Engineer: This site on a UPF0033 domain-containing protein mixes charged and greasy side chains across a helix and a neighbouring strand. An antibody Fv has to cover the greasy parts without leaving the charges stranded.

The target is MKVEVCEVGLGRYKLEILGLPCPYPTLYTIKTLEEIREGEVLEVIFDNQPSTKTIQEAVIKRGHEVLSVERLNEALWRIVIKKTSPRK

The starting Fv is VH: EVQLVESGGGLVQPKGSLKLSCAASGFTFNLRSMNWVRQAPGKGLEWVARISDILGGGATYYADSVKDRFTISRDDSQSMLYLQMNNLKTEDTAMYYCVREGLDLGGGPILEALKYWGQGTLVTVSA VL: DIQMTQSTSSLSASLGDRVTISCRASQDISNYLNWYQQKPDGTVKVLIYYASRLQSGVPSRFSGSGSGTDYSLTISNLEQEDIATYFCQQSYSNVYTFGGGTKLEIK

Folding the sequences together gives this model.
């Protein structure tokens, strides 16, 4: 099992969530998005196929923008998310 | 904006009881581990108790000095953290802080620290 | 519980100095050590995660080092705003502990 985060460029972060079933990839994605700033980008790498749907639903519900969804290989997916937070 | 507001402090006699509350806002409460940290007048910081987030199953942990006397709890539907303090002693006199953990984004494993602090609520245990 | 010892409780230095604050754990904590600054008004902020990772927005004159049981916080080019008490805290265990604190004063 692996959950790691790192900065991969200015205002760009990579979150890797490996070996965990639902709902953990979605929960870690939300938790990480709350620590980055509006306009910054989070790349989420995971190996749980059902999370391709649940991550997208959760981040869109919270007002963030999904920039891409990509299968990297037979075992891995990547979702790229732009943090967007409407003014309250 | 992360906000943590403690309440429920006051003057209480030894062996008395008191319940502290912390109202939280500005984040998804059930995804954050929460802590109580105290500071006696003129003294350093002392960690008191921790309750984990939903990822950690809501597990609770206590400093030896308060174990079996204090109970940390949370109400995720109301975004509230609590500390029930029983059998109070004069050495429990302190400012009590509600503290949310926050993430380090610097690289490698997910790491947390005591990042967001409330203003504190004062508990005085005096005969 | 894991004991955290800051052997220096008070430290005086001049503006522009480099100061080092030490922290020792009673057992190996594998770099699960954070540093905090408490200003005279009582506000606390995290400076360092995981022995050496600087929190965003903290000036680069702060740095952390160490491993195993021995850790340190270094402040280079000391400024007036650095007047504070500094605490180490281990997160190796789910039962957290703070060091006793080191109060930094400018002479």
């Amino acid at each position: 099992m692996k959950v790691e985060v790192c900065e991969v460029g200015l205002g760009r972060y990579k979150l890797e969530i490996l070996g965990l079933p639902c709902p953990y990839p979605t929960l870690y994605t939300i938790k990480t998005l709350e620590e980055i700033r509006e306009g910054e980008v989070l790349e989420v790498i995971f190996d749980n196929q059902p999370s391709t749907k649940t991550i997208q639903e959760a981040v869109i519900k919270r007002g963030h923008e999904v920039l891409s969804v990509e299968r990297l290989n037979e075992a891995l997916w990547r979702i790229v998310i732009k943090k967007t937070s409407p003014r309250k | 904006e992360v906000q943590l507001v403690e309440s429920g402090g006051g003057l209480v006699q030894p062996k008395g009881s008191l319940k502290l509350s912390c109202a939280a806002s500005g984040f998804t409460f059930n995804l954050r581990s929460m802590n109580w940290v105290r500071q006696a007048p003129g003294k350093g910081l002392e960690w008191v108790a921790r309750i984990s987030d939903i990822l950690g199953g809501g597990a609770t942990y206590y400093a030896d000095s308060v174990k079996d006397r204090f109970t940390i709890s949370r109400d995720d539907s109301q975004s509230m953290l609590y500390l029930q303090m029983n059998n109070l002693k004069t050495e429990d006199t302190a400012m009590y802080y509600c503290v949310r953990e926050g993430l380090d984004l610097g690289g490698g494993p997910i790491l947390e620290a005591l990042k967001y602090w409330g203003q504190g609520t004062l508990v005085t245990v005096s005969a | 519980d894991i004991q955290m010892t800051q052997s220096t409780s008070s430290l005086s230095a001049s503006l522009g100095d480099r100061v080092t604050i030490s922290c020792r754990a009673s057992q190996d904590i594998s770099n699960y050590l954070n540093w905090y600054q408490q200003k005279p008004d009582g506000t606390v902020k995290v400076l360092i995660y995981y022995a050496s990772r600087l929190q965003s927005g903290v000036p680069s004159r702060f740095s952390g080092s160490g491993s195993g049981t021995d850790y340190s916080l270094t402040i280079s080019n000391l400024e007036q705003e650095d007047i504070a008490t500094y605490f180490c805290q281990q997160s190796y265990s789910n039962v957290y502990t703070f060091g006793g604190g080191t109060k930094l004063e400018i002479k």

Analyst: All structures and outcomes here are computed, with each substitution's effect inferred from a predicted interface and never measured. Numbering runs sequentially along each chain, without an antibody scheme. Initially, the heavy chain's CDR-H1 and CDR-H2 meet the target helix, while CDR-H3 reaches both helix and strand.

Engineer: Judge heavy-chain L55F. Does predicted binding drop?

Analyst: Yes, sharply. This CDR-H2 leucine nestles against target Y24, L27 and Y28. With phenylalanine, the model cannot place the antibody reliably. The ring may be too bulky for that patch, so the starting Fv remains the working design.

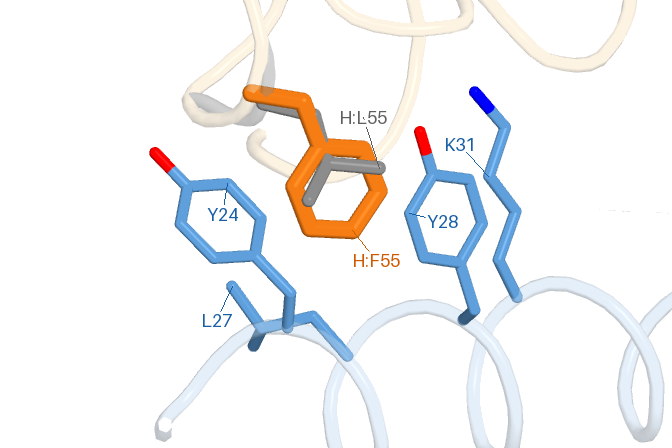
Heavy-chain L55F overlaid on the earlier pose, with the old side chain gray, the new one orange, and target Y24, L27, Y28 and K31 blue. Dashes in these pictures mark polar contacts in a single prediction; the text goes by what most predictions agree on, which may be fewer bonds.

Engineer: Say what heavy-chain G102Q does to the interaction.

Analyst: It is predicted to loosen it greatly. The CDR-H3 glycine only grazes target E35, and the variant yields no dependable binding arrangement. The loop may need glycine's small size or backbone freedom.

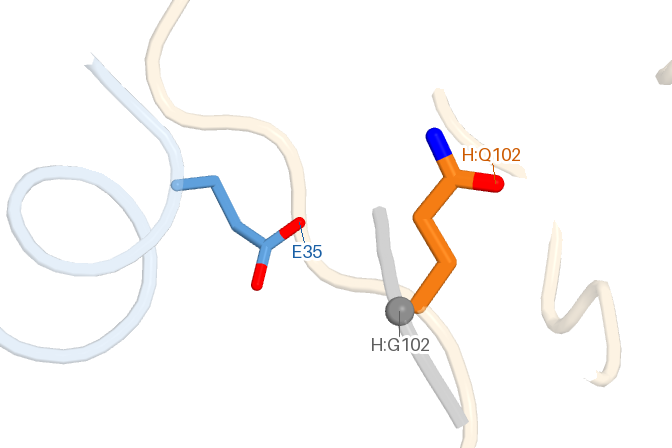
Heavy-chain G102Q overlaid on the earlier pose, with target E35.

Engineer: Heavy-chain L105S: good idea or bad for binding?

Analyst: Bad, with a steep predicted drop. This CDR-H3 leucine lies against target V5, Y13 and E35, spanning strand and helix. Small, polar serine probably cannot fill that space, and the variant's placement becomes uncertain.

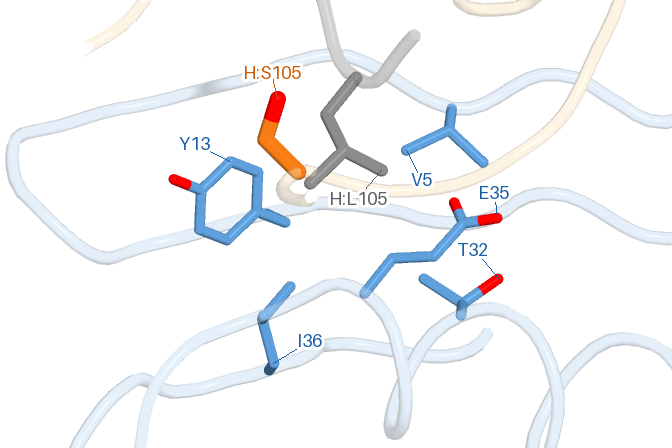
Heavy-chain L105S, with target V5, Y13, T32, E35 and I36.

Engineer: How does heavy-chain D104N stack up against the working design?

Analyst: Roughly level in predicted binding. Either side chain at this CDR-H3 position just brushes target V5. Elsewhere, heavy-chain Y116 gains a hydrogen bond to target E35, while heavy-chain R32 comes close to the like charge of target K31. The aspartate stays.

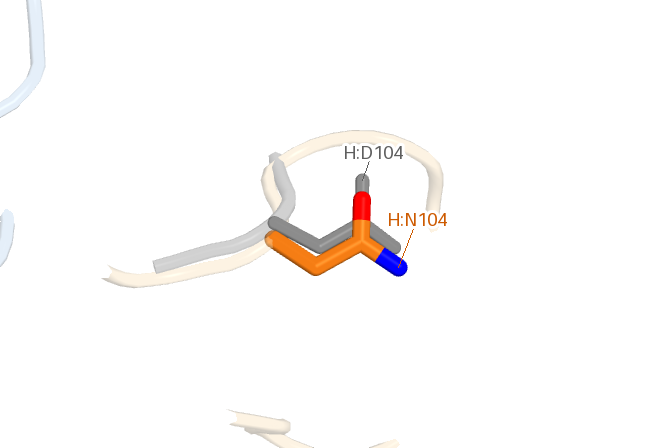
Heavy-chain D104N, with no target residue near enough to draw.

Engineer: Judge heavy-chain L31I. Does binding fall?

Analyst: Yes, the predicted fall is large. In CDR-H1, this leucine rests on target L27, I30 and K31, and its backbone hydrogen-bonds to that lysine. With isoleucine, no convincing complex emerges. It is just as greasy but branches nearer the backbone, suggesting that shape matters.

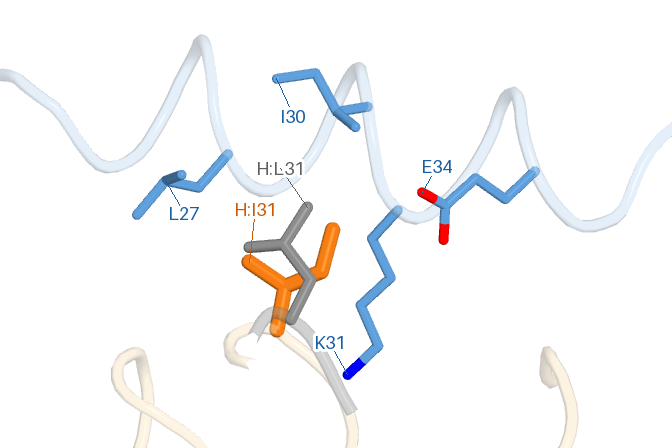
Heavy-chain L31I, with target L27, I30, K31 and E34.

Engineer: What do heavy-chain R100K, G102H, L103Q and P109K together do to the interaction?

Analyst: They loosen it severely in the prediction. Within CDR-H3, R100 forms a salt bridge with target E35, and L103 leans on target K31 and E35, hydrogen-bonding to the latter through its backbone. The glycine and proline make only glancing contact. The variant has no trustworthy placement, and no single substitution can be blamed.

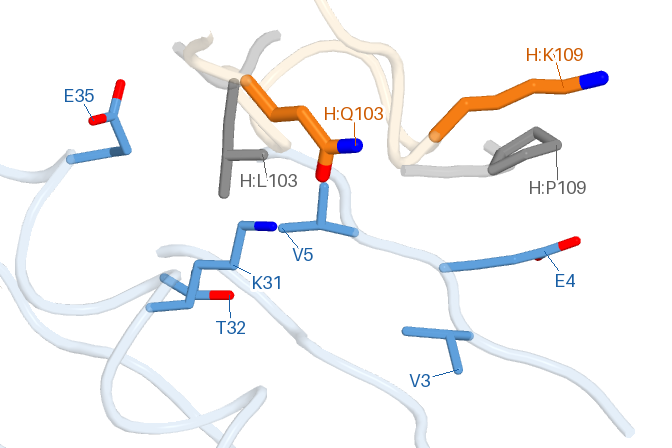
Heavy-chain L103Q and P109K overlaid on the earlier pose, with target V3, E4, V5, K31, T32 and E35.

Engineer: Heavy-chain L31Y, R32Q, I110L and E112D: good idea or bad?

Analyst: Bad, as predicted binding plunges. Besides the leucine's helix contacts, they disturb heavy-chain R32's salt bridges to target E34 and E35, heavy-chain I110's hold on target V3 and V5, and heavy-chain E112's salt bridge to target K31. The model cannot settle on a complex, and the effects cannot be separated.

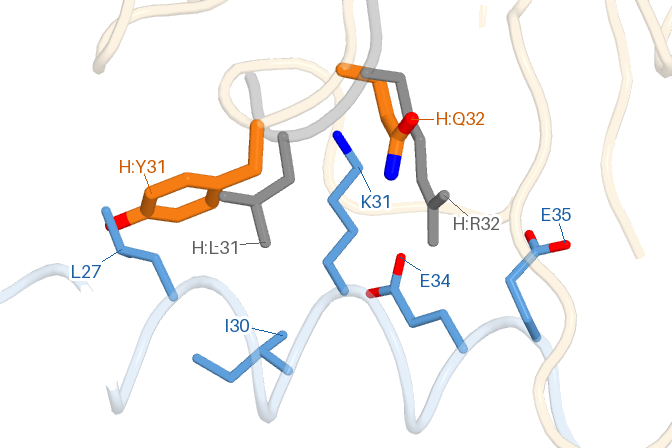
Heavy-chain L31Y and R32Q overlaid on the earlier pose, with target L27, I30, K31, E34 and E35.

Engineer: How does heavy-chain R100H compare with the working design?

Analyst: Far behind in predicted binding, with no reliable placement. Histidine is shorter than arginine and mostly neutral, so it probably cannot sustain the salt bridge to target E35.

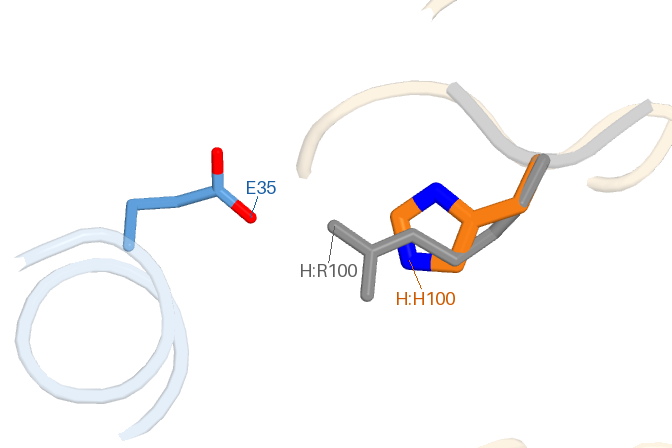
Heavy-chain R100H overlaid on the earlier pose, with target E35.

Engineer: Judge heavy-chain T28A, L31F, L105F and K115R together. Does binding drop?

Analyst: Yes, heavily, the model predicts. Alanine removes the hydroxyl that heavy-chain T28 offers target E34, rings replace both close-fitting leucines, and arginine reshapes heavy-chain K115's salt bridge to target E35. Any of these might explain the unresolved complex. The working design is still the starting Fv.

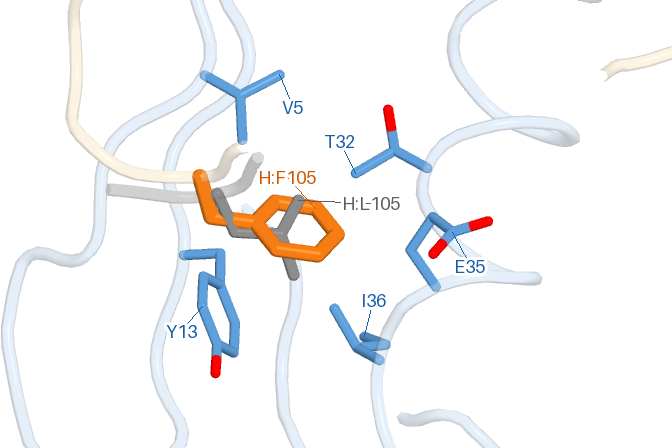
Heavy-chain L105F, with target V5, Y13, T32, E35 and I36.

Engineer: Say what heavy-chain R32W does to the interaction.

Analyst: It is predicted to tighten it. This CDR-H1 position gives up its salt bridges to target E34 and E35 and its hydrogen bond to the target K31 backbone. Tryptophan still covers target K31 and E35 and hydrogen-bonds to E34, while heavy-chain Y116 now touches and hydrogen-bonds to target E35. A broad ring may suit the carbon stems of these charged residues. This becomes the working design.

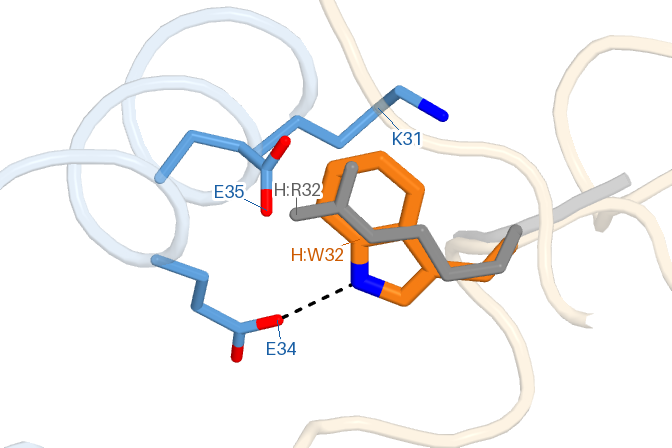
Heavy-chain R32W, with target K31, E34 and E35.

Engineer: Heavy-chain W32Y: good idea or bad?

Analyst: Bad, since predicted affinity falls. Tyrosine keeps the hydrogen bond to target E34, but lies against K31 and E34 instead of K31 and E35. Heavy-chain L103 also loses its backbone hydrogen bond to target E35. Tryptophan's larger ring seems to fit better, and it stays.

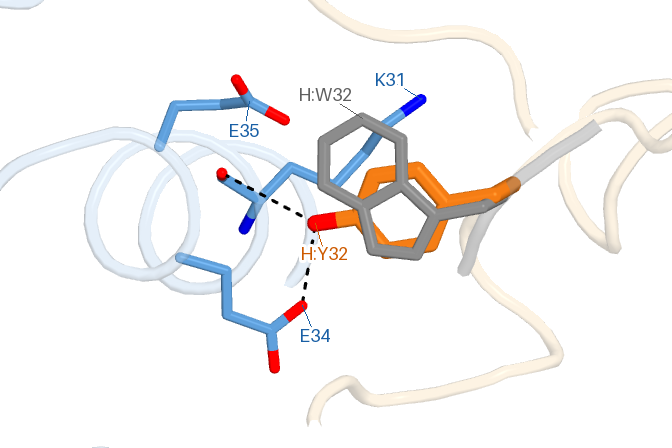
Heavy-chain W32Y, with target K31, E34 and E35.

Engineer: Where does heavy-chain L31G stand against the working design?

Analyst: Behind it in predicted binding. Glycine retains the backbone hydrogen bond to target K31 but loses the side-chain contact with L27, I30 and K31. Heavy-chain I110 also loses its backbone bond to target V3. The leucine stays, apparently valuable for filling this patch with the appropriate shape.

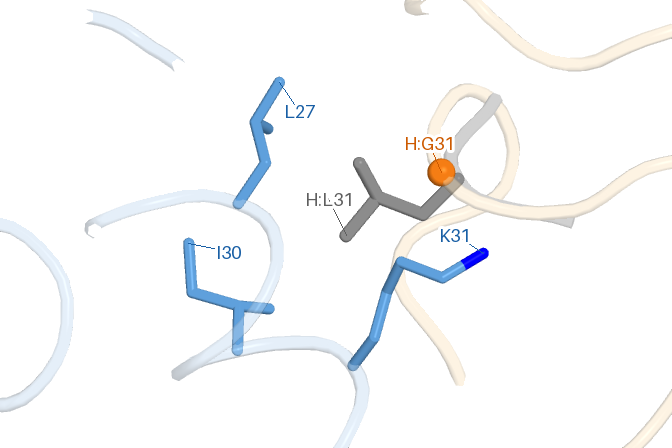
Heavy-chain L31G, with target L27, I30 and K31.

Engineer: Judge heavy-chain G102K. Does binding weaken?

Analyst: Yes, greatly, in the prediction. Like glycine, lysine only skims target E35, forming no salt bridge. Heavy-chain I110 loses its backbone bond to target V3 and its contact with V5, and heavy-chain Y116 no longer rests on target E35. As with glutamine, adding a side chain may distort the loop.

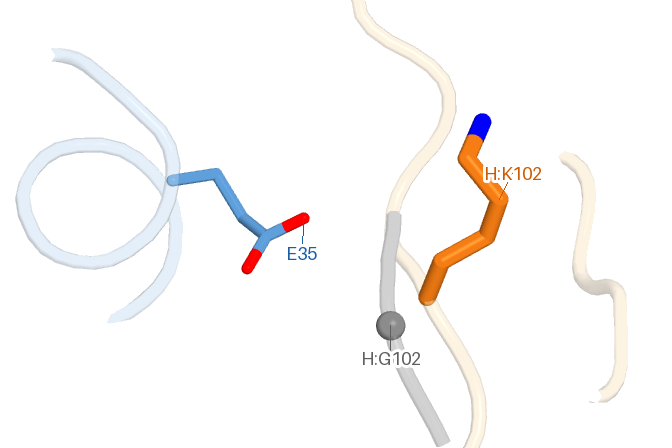
Heavy-chain G102K, with target E35.

Engineer: What do heavy-chain G57S, L103M and G106R, with light-chain R53N, do to the interaction?

Analyst: Together they are predicted to tighten it. Heavy-chain R106 forms a salt bridge to target E7, where glycine had no lasting contact. Heavy-chain M103 rests on target T32 instead of K31 and E35, keeping the backbone bond to E35. Heavy-chain position 57 and light-chain position 53 make no persistent contact before or after.

Elsewhere, heavy-chain L105 trades target V5 for I36 and gains a backbone bond to E7. Light-chain S56 hydrogen-bonds to target R37, while heavy-chain I110 loses its backbone bond to target V3. No substitution can be credited alone, and all four enter the working design.

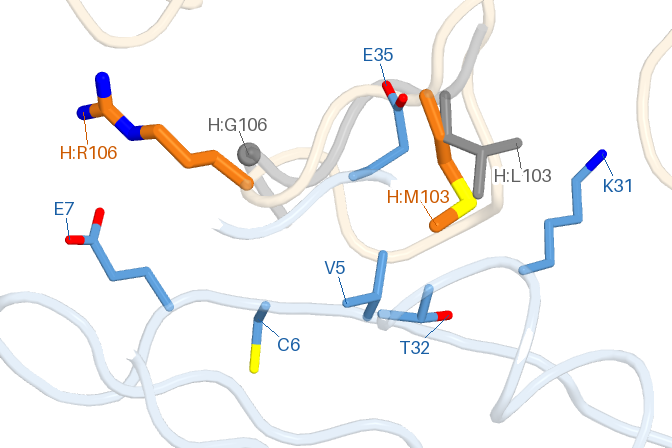
Heavy-chain L103M and G106R, with target V5, C6, E7, K31, T32 and E35.

Engineer: Heavy-chain P109H: good idea or bad?

Analyst: Bad, with lower predicted affinity. Proline grazes target V3 and E4, histidine also brushes V5, and heavy-chain M103 gains contact with target K31. These contacts do not explain the decline, though proline's rigidity may help shape CDR-H3. The proline stays.

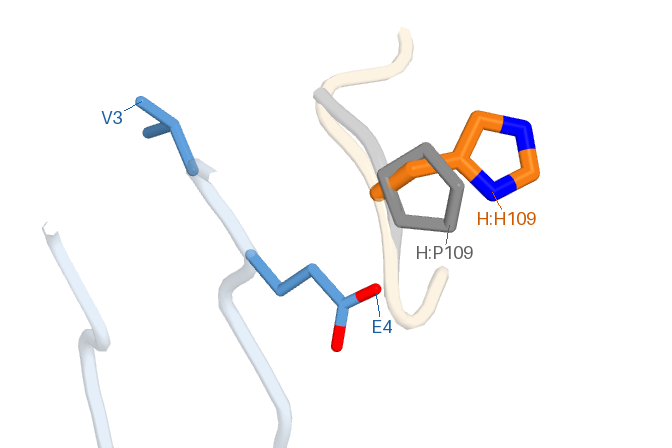
Heavy-chain P109H, with target V3 and E4.

Engineer: Which design comes out best overall?

Analyst: The one carrying heavy-chain R32W, G57S, L103M and G106R with light-chain R53N. Its predicted binding is far better than the start's, and its modelled interface is moderately confident.

Its sequence is VH: EVQLVESGGGLVQPKGSLKLSCAASGFTFNLWSMNWVRQAPGKGLEWVARISDILGSGATYYADSVKDRFTISRDDSQSMLYLQMNNLKTEDTAMYYCVREGMDLRGGPILEALKYWGQGTLVTVSA VL: DIQMTQSTSSLSASLGDRVTISCRASQDISNYLNWYQQKPDGTVKVLIYYASNLQSGVPSRFSGSGSGTDYSLTISNLEQEDIATYFCQQSYSNVYTFGGGTKLEIK

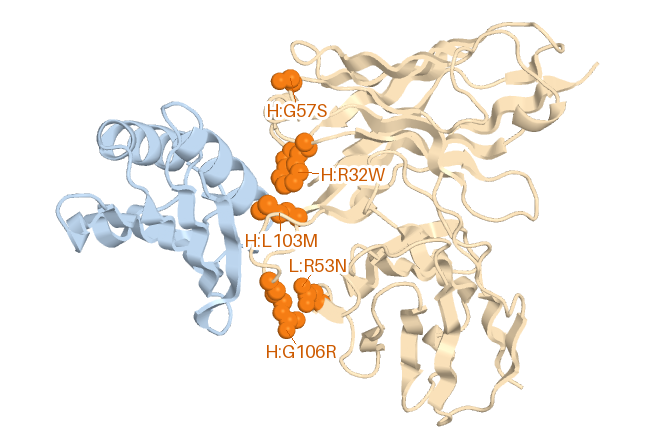
The whole final complex, with the target pale blue, the binder pale orange, and side chains that differ from the start as orange spheres.

Engineer: So what does this target want from a binder?

Analyst: The predictions favor leucines at heavy-chain 31 and 55 against the helix's greasy face, and at 105 between helix and strand. They favor tryptophan at heavy-chain 32 over target K31 and E35, and arginine at heavy-chain 100 paired with E35.

The best model also pairs heavy-chain D53 with target K31, heavy-chain K115 with target E35, and heavy-chain T28 with target E34, while CDR-H3 backbone bonds and heavy-chain I110 hold the strand. Heavy-chain M103 and R106 are supported only as part of their group.

The predictions argue against resizing or rebranching those leucines, putting tyrosine at heavy-chain 32 or histidine at 100, and replacing heavy-chain G102 or P109, which seem to matter despite making so little contact.